# Reading an Acetyltransferase Surface Through Its Binder

Look first at the surface the binder covers. It has an exposed strand with charged side chains along it, then a greasy patch shared by neighboring strands, and a rim of mixed loops and helix ends. It belongs to a GNAT family acetyltransferase from Cutibacterium avidum, a family that transfers acetyl groups from acetyl-CoA. The binder is a small protein of 87 residues that lays its own first strand beside the target's and rests two helices near the greasy patch.

Target sequence: MEGLLDRVDQVRCARIDDELIGFSRAISDGVQVALIQDLLVHPKWQRHGIGRHLLTSMMEHYSGLRQIVLLSDDIPEIVAFYESCGLHDIAREEGKAFVGYLYE

Starting binder sequence: KISFEDVTISGDDSKTFSEDEKSVLFDIFQFFKKIAEEYKDKDERFKKKISRRLNKLVAAMENNDDEEVVKEVFKTASAITRILKLQ

Co-folded model of the target and the binder:
């Protein structure tokens, strides 16, 4: 039996009449940290609270962990959205985050 | 009426997706396809990139390669995230 490590993605979906109009995805080690990798809402349905619901549902699921993390473009409206959901901009905490791109 | 649902998707390649997991993955594929069609005329680079990603996803689904399906879904999500933020 060969096996990949068991990896479990948490997905949150938003629908209208069975049509998916948004979703979010996260991965976690189950003990310390969760990384939100996606939070997407169809442009026609943005500003209806869907993104907030998807994100807060994910944060509630992982509420027992030490931290939840995501990467975002530095766009004021996006930053304000995440801060309004209780996340903190690491730059305002006098910290830095680093990313390496490992594919060629 | 907007509804919300919670889904857990396993990445273990020794396990086949449940019918519920397959349904969610197909709905995500349709969501990507709809966005690609609605934005295809606004950015040629977006069209080419997303079309290539969707073709790989379809191939994975046709081969019943569950691990590759999960991989291609999330690669496509990443590509779309960047394009939507450029709106």
């Amino acid at each position: 039996m060969e096996g990949l490590l068991d990896r479990v993605d948490q997905v949150r979906c938003a629908r209208i009449d069975d049509e998916l109009i948004g979703f979010s995805r996260a991965i976690s080690d189950g003990v310390q940290v969760a990384l939100i990798q996606d939070l997407l809402v169809h442009p026609k349905w943005q500003r209806h609270g869907i993104g907030r619901h998807l994100l807060t549902s994910m944060m509630e699921h992982y509420s027992g962990l030490r931290q939840i993390v995501l990467l975002s473009d530095d766009i004021p409206e996006i930053v304000a959205f995440y801060e309004s959901c209780g996340l903190h901009d690491i730059a305002r905490e006098e910290g830095k985050a680093f990313v390496g791109y490992l594919y060629e | 009426k907007i509804s919300f649902e919670d889904v857990t998707i396993s990445g273990d390649d020794s396990k086949t997706f449940s019918e519920d997991e397959k349904s969610v993955l197909f709905d995500i594929f349709q969501f990507f396809k709809k966005i690609a069609e609605e934005y295809k005329d606004k950015d040629e680079r977006f069209k080419k990139k997303i079309s290539r990603r969707l073709n790989k996803l379809v191939a994975a689904m046709e081969n019943n390669d569950d691990e590759e399906v999960v991989k291609e879904v999330f690669k496509t999500a990443s590509a779309i995230t960047r394009i939507l933020k450029l709106q």

Everything that follows, the structures as well as the verdicts on binding, is computed by a model, and none of it has been measured. Each variant is compared with the parent, the best design so far.

## The paired strands and the first helix

What do three changes, aspartate 6 to serine, threonine 8 to asparagine and lysine 34 to arginine, do to the interaction with the target? In the parent, the binder's Asp6 forms a salt bridge with the target's Arg12, Thr8 hydrogen-bonds to Gln10 and rests on Val8, and Lys34 pairs with Glu19. The model predicts a tighter interaction, and this variant becomes the parent. Ser6 still lies against Arg12 without the salt bridge, and Asn8 keeps both of Thr8's contacts. Arg34 holds Glu19 and adds a hydrogen bond to the backbone of Leu20, which may help, though the three changes are not separated.

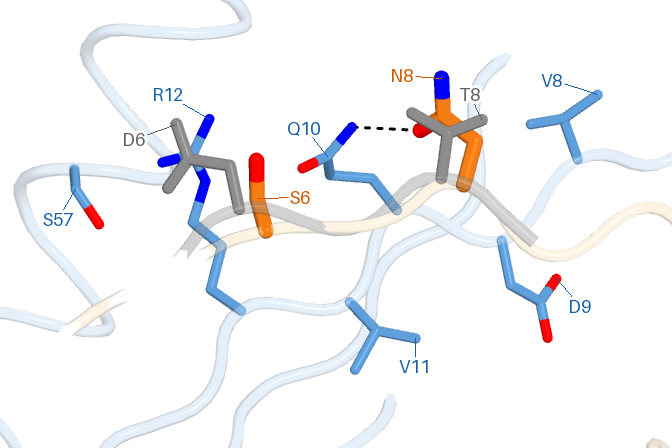
Close-up of threonine 8 to asparagine and aspartate 6 to serine, with the old side chains gray, the new ones orange and target residues including Val8, Gln10 and Arg12 blue. These views use one predicted model apiece and draw its polar contacts as dashes; the discussion ignores those that don't recur across predictions.

Suppose we introduce asparagine 8 to leucine together with leucine 86 to tyrosine. What happens to binding? Asn8 touches the target's Val8 and hydrogen-bonds to Gln10, while Leu86 only skirts Leu40 and Gln46. Predicted binding stays put, and so does the parent. Leu8 rests on Val8 and Gln10 but gives up the hydrogen bond, and Tyr86 finds no lasting contact. Perhaps the greasy contact at position 8 makes up for the lost polar one.

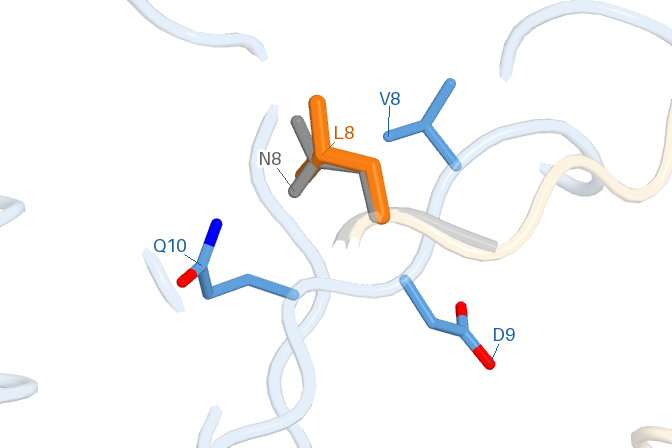
Close-up of asparagine 8 to leucine, with the target's Val8, Asp9 and Gln10.

Can we tell whether valine 7 to isoleucine and phenylalanine 31 to leucine improve or worsen binding? Val7 pairs backbone to backbone with the target's Val11 and also rests against it. Phe31 lies deep in the greasy patch, against Leu20, Ile21, Gly22, Phe23, Leu40 and His42. The pair is predicted to improve binding, and the variant is the new parent. Ile7 keeps the backbone pairing, and Leu31 keeps Leu20, Ile21, Phe23 and His42 but loses the other two. The direct contacts shrink, so they don't explain the gain. They do show that a smaller greasy side chain can serve at position 31.

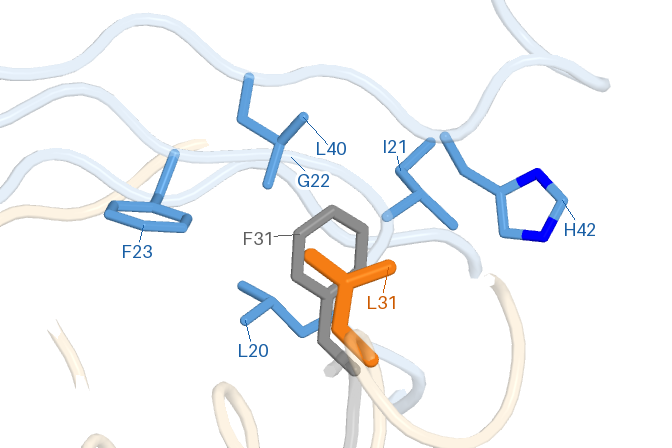
Close-up of phenylalanine 31 to leucine, with the target's Leu20, Ile21, Gly22, Phe23, Leu40 and His42.

## Arg15, the greasy patch and the Arg25 side

Do glutamate 5 to isoleucine, aspartate 12 to glutamate and isoleucine 35 to tyrosine reduce the binder's affinity for the target? Glu5 bonds through its backbone to the target's Cys13 and forms a salt bridge with Arg15. Asp12 hovers near Asp6, and Ile35 sits against His42 and Pro43. Yes, predicted affinity drops sharply, and the parent stays. The model no longer settles on one way of docking, so there are no new contacts to read. Isoleucine can't answer Arg15's charge, which is a likely contributor, but any of the three could be at fault.

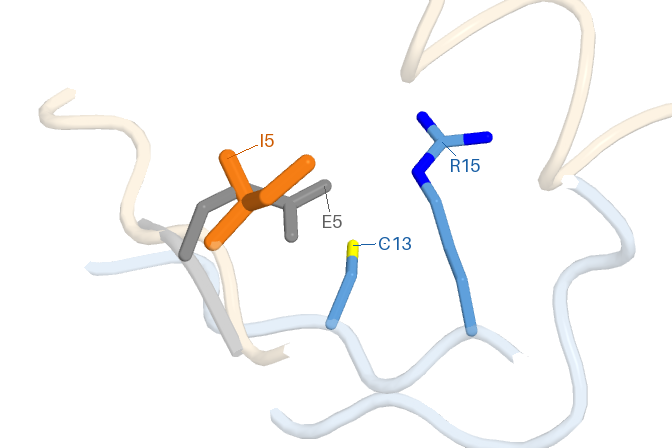
Close-up of glutamate 5 to isoleucine, with the target's Cys13 and Arg15.

What do phenylalanine 74 to glutamate and leucine 86 to histidine do to the interaction? Phe74, on the binder's third helix, rests on the target's Arg25, and Leu86 touches Leu40, Pro43 and Gln46. Nothing notable is predicted; the interaction holds, and the parent is unchanged. Glu74 lies loosely near Arg25, Gln37 and Asp38, while His86 shifts to Ile75. An acid near Arg25 may offset some of the lost aromatic contact.

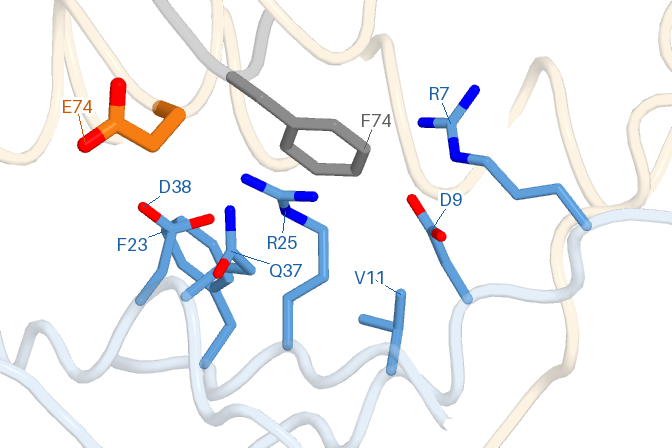
Close-up of phenylalanine 74 to glutamate, with target residues including Phe23, Arg25, Gln37 and Asp38.

Now suppose we introduce phenylalanine 4 to tyrosine, leucine 31 to lysine and phenylalanine 74 to leucine. What happens to binding? Phe4 nestles against the target's Ala14, His53 and Leu54, Leu31 against Leu20, Ile21, Phe23 and His42, and Phe74 against Arg25. Predicted binding falls heavily, and the parent stays. Again no settled docking emerges. A charged lysine among greasy neighbors is a plausible cause, but the three changes arrive together.

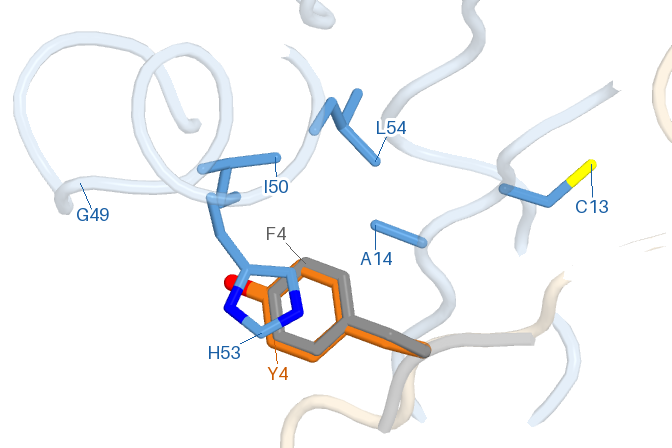
Close-up of phenylalanine 4 to tyrosine, with target residues including Ala14, Ile50, His53 and Leu54.

Can we tell whether glutamate 5 to serine and threonine 81 to isoleucine improve or worsen binding? Glu5 has its backbone bond to the target's Cys13 and its salt bridge with Arg15, while Thr81 merely grazes Leu39 and Leu40. Binding is predicted to improve, and this variant is the new parent. Ser5 keeps the backbone bond and replaces the salt bridge with a hydrogen bond to Arg15. Ile81 now rests on Asp38 and Leu40, and that added greasy contact may be what helps, though the pair is not split.

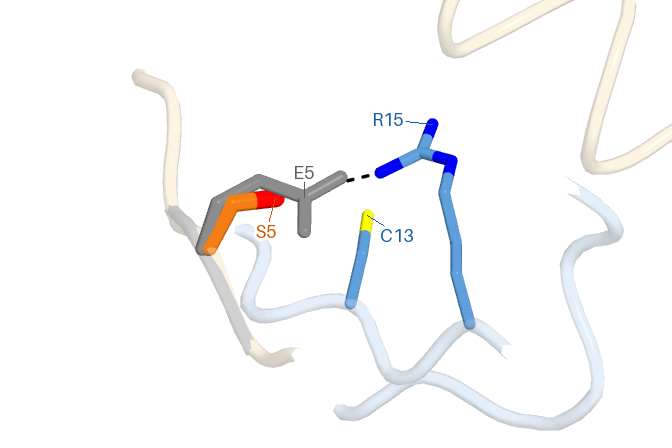
Close-up of glutamate 5 to serine, with the target's Cys13 and Arg15.

## Leu40 and the loop at Asp73

Do serine 3 to threonine and isoleucine 35 to valine reduce the binder's affinity? Ser3 bonds backbone to backbone with the target's Arg15, and Ile35 covers Leu40, His42 and Pro43. Yes, affinity is predicted to decrease, and the parent stays. Thr3 keeps its backbone bond, whereas Val35 holds on to His42 alone. Valine is the smaller side chain, so lost greasy contact is a reasonable suspicion.

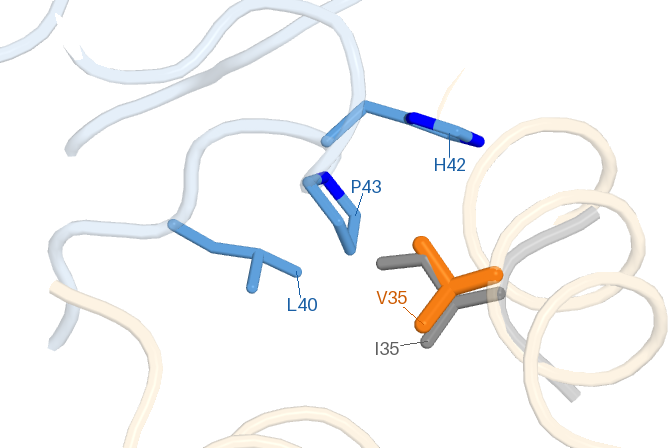
Close-up of isoleucine 35 to valine, with the target's Leu40, His42 and Pro43.

What do serine 3 to threonine, serine 10 to glycine and lysine 85 to histidine do to the interaction? Ser3 has the same backbone bond to the target's Arg15, Ser10 lies loosely by Arg7, and Lys85 rests on Ile75. The model predicts that they tighten it, and the parent now carries all three. Thr3 keeps its bond, and Gly10 stays loosely near Arg7 and Val8. His85 still touches Ile75 and gains a hydrogen bond to Asp73. That new polar contact may contribute, but no variant tests it alone.

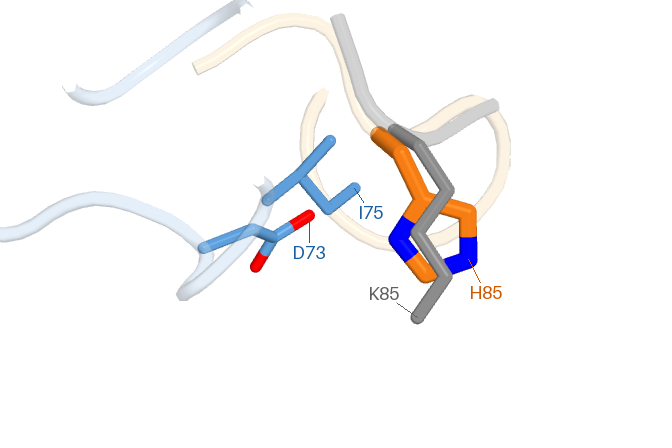
Close-up of lysine 85 to histidine, with the target's Asp73 and Ile75.

## The Arg7 corner and the outer helix faces

Suppose we introduce glycine 11 to leucine and phenylalanine 32 to isoleucine. What happens to binding? Gly11 bonds backbone to backbone with the target's Arg7, and Phe32 rests on Leu40. Predicted binding decreases, and the parent stays. Leu11 keeps the backbone bond and even touches Arg7's side chain, but Ile32 has no steady contact. The binder's Asp12 also now crowds the target's Asp6, and two like charges so close may well cost something.

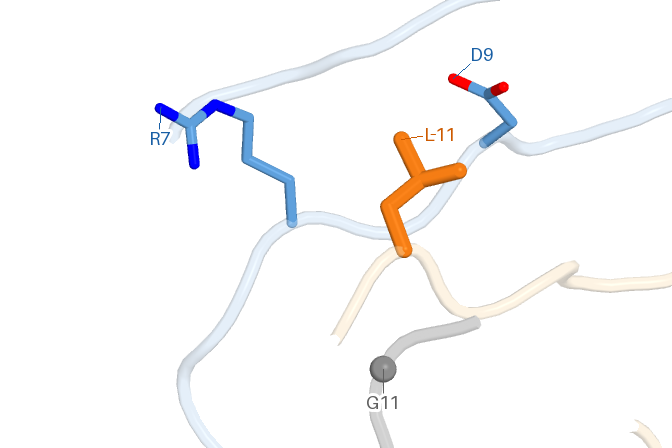
Close-up of glycine 11 to leucine, the old binder laid onto the new pose, with the target's Arg7 and Asp9.

Can we tell whether phenylalanine 29 to tyrosine and serine 78 to threonine improve or worsen binding? Phe29 has no steady contact with the target, and Ser78 only brushes Asp38. Neither, it seems; the prediction is neutral, and the parent stays. Tyr29 is still without a partner and Thr78 still only brushes Asp38. With so little contact at stake, a flat result is unsurprising.

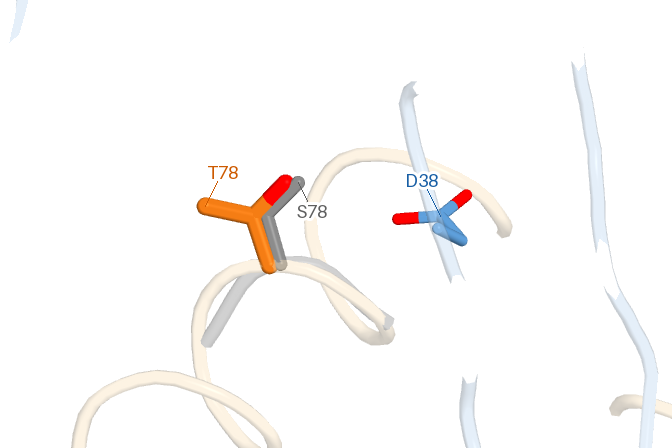
Close-up of serine 78 to threonine, with the target's Asp38.

## Around Arg15 and Leu20

Do serine 5 to isoleucine, aspartate 27 to glycine and leucine 31 to asparagine reduce the binder's affinity? Ser5 hydrogen-bonds to the target's Arg15, Asp27 forms a salt bridge with that same arginine and touches Leu20, and Leu31 fills the patch by Leu20, Ile21, Phe23 and His42. Yes, predicted affinity falls by a large margin, and the parent stays. No dependable docking is left to inspect. The two changes facing Arg15 both remove polar partners, a likely part of the loss, though asparagine in the greasy patch could matter too.

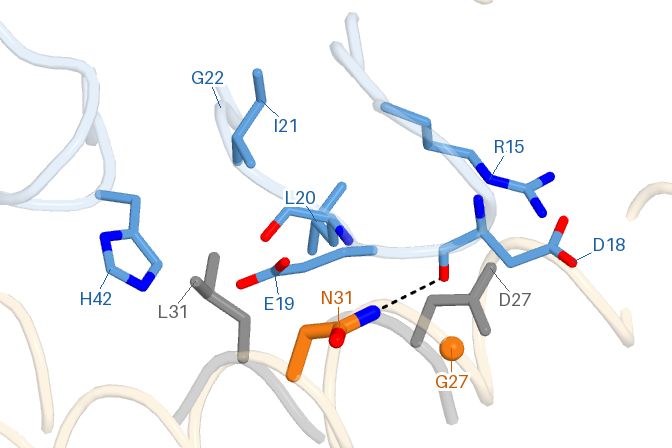
Close-up of leucine 31 to asparagine and aspartate 27 to glycine, with target residues including Arg15, Leu20, Ile21 and His42.

What do serine 5 to lysine, asparagine 8 to serine and glutamate 38 to lysine do to the interaction? Ser5 hydrogen-bonds to the target's Arg15, Asn8 touches Val8 and bonds to Gln10, and Glu38 lies loosely near His42 and Lys44. The model predicts that they loosen it severely, and the parent stays. Lys5 keeps the backbone bond to Cys13 but loses the one to Arg15. Ser8 keeps Gln10 but not Val8, and Lys38 remains near Lys44. Both new lysines put positive charge near positive target side chains, which probably hurts.

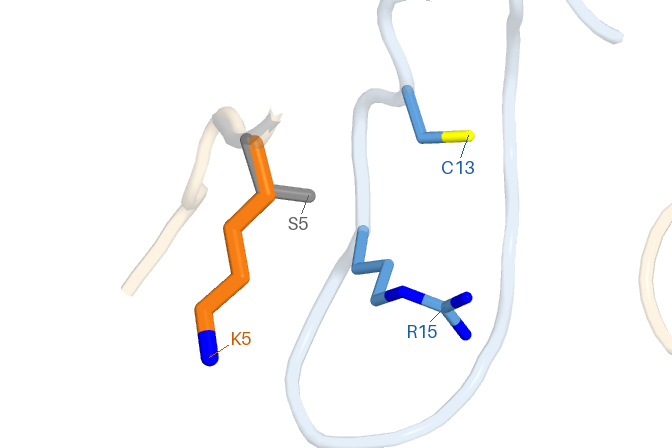
Close-up of serine 5 to lysine, with the target's Cys13 and Arg15.

Suppose we introduce lysine 15 to histidine, aspartate 27 to leucine and leucine 86 to histidine. What happens to binding? Lys15 has no steady contact, Asp27 pairs with the target's Arg15 and touches Leu20, and Leu86 rests on Leu40. Predicted binding drops steeply, and the parent stays. The docking is again unsettled. Leucine cannot replace the acid's charge opposite Arg15, so position 27 is the natural suspect, especially as histidine 86 appears in an earlier variant that holds steady.

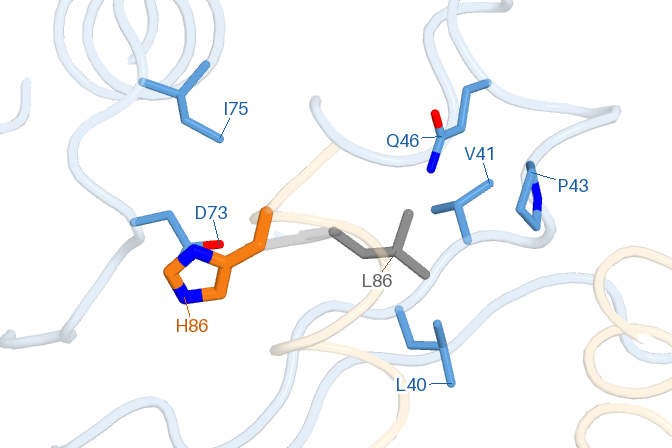
Close-up of leucine 86 to histidine, the variant laid onto the earlier design's pose, with target residues including Leu40, Pro43, Asp73 and Ile75.

## The His42 side and the outer rim

Can we tell whether isoleucine 35 to valine and serine 78 to threonine improve or worsen binding? Ile35 covers the target's Leu40, His42 and Pro43, and Ser78 brushes Asp38. The prediction is that they worsen it, and the parent stays. Val35 keeps His42 and Pro43 but loses Leu40, while Thr78 sits much as serine does. The smaller side chain's lost contact is the likelier cause, since threonine 78 also appears in a neutral variant.

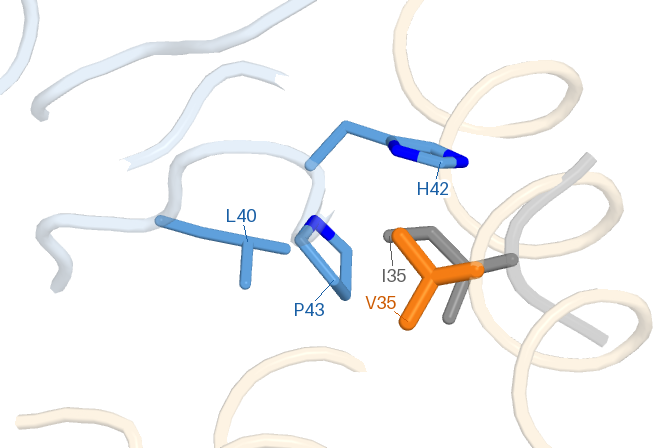
Close-up of isoleucine 35 to valine beside the target's Leu40, His42 and Pro43.

Do isoleucine 35 to valine and valine 70 to isoleucine reduce the binder's affinity? Ile35 has the same three neighbors, and Val70 lies loosely near the target's Arg7 and Asp9. Yes, affinity is predicted to decrease, and the parent stays. Val35 again loses Leu40, and Ile70 gains nothing firm. Valine 35 has now come with three different partners, and the prediction is worse each time, which strengthens the case against it.

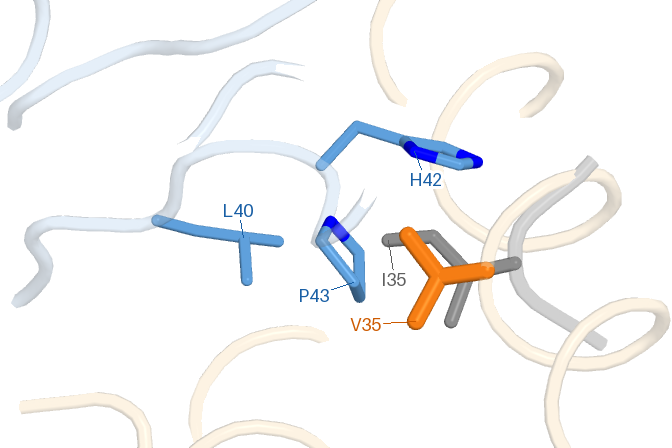
Close-up of isoleucine 35 to valine, showing the target's Leu40, His42 and Pro43.

What do lysine 1 to leucine and aspartate 20 to asparagine do to the interaction? Lys1 lies loosely near the target's Arg15, Ile16 and Asp17, and Asp20 has no steady contact. Nothing notable is predicted; the interaction holds, and the parent stays. Leu1 is just as loosely placed, and Asn20 remains without a partner. Neither position seems to carry much of the interface.

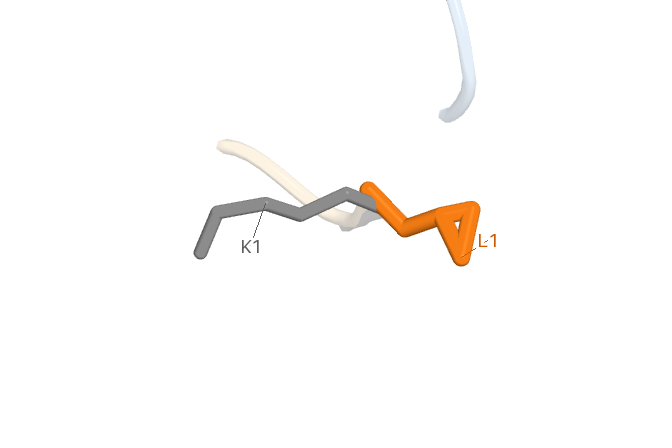
Close-up of lysine 1 to leucine, with no target residue close enough to be drawn.

## The whole interface

The best design overall is the variant that brought in threonine 3, glycine 10 and histidine 85, on top of the earlier accepted changes. It is predicted to bind far better than the starting design.

Final binder sequence: KITFSSINIGGDDSKTFSEDEKSVLFDIFQLFKRIAEEYKDKDERFKKKISRRLNKLVAAMENNDDEEVVKEVFKTASAIIRILHLQ

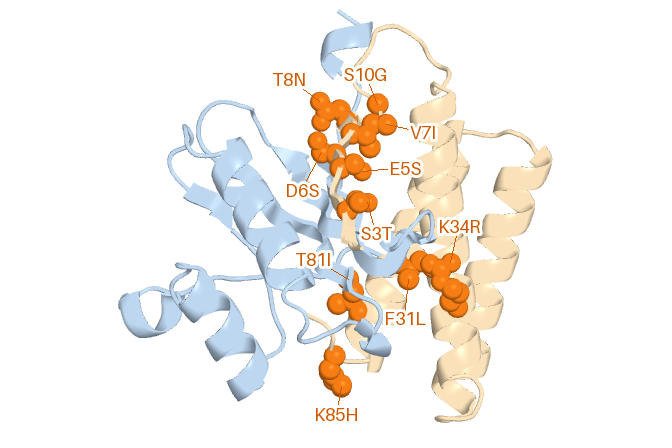
The whole final complex, with the target pale blue, the binder pale orange and the side chains that differ from the start shown as orange spheres.

So what does this target want from a binder? The predictions favor a first strand that pairs by backbone with the target from Arg7 to Arg15. Beside Arg15, they favor side chains that can answer its charge or hydrogen-bond to it: serine at position 5, where glutamate also served, and aspartate at position 27. Isoleucine or lysine at 5, and glycine or leucine at 27, appear only in variants that fare far worse, though always in company.

In the patch around Leu20, Ile21 and Phe23, position 31 calls for a greasy side chain. Leucine serves well, while lysine and asparagine occur only in heavy losses. Position 35 favors isoleucine, whose reach to Leu40 valine lacks. Arginine at 34 suits Glu19, isoleucine at 81 suits Leu40, and histidine at 85 suits Asp73, although each arrived alongside other changes.

Some positions look forgiving. Asparagine or leucine serves at 8, and positions 1, 20, 29 and 78 have little contact to lose. Above all, the predictions advise against placing positive charge near Arg15, or polar and charged groups in the greasy patch.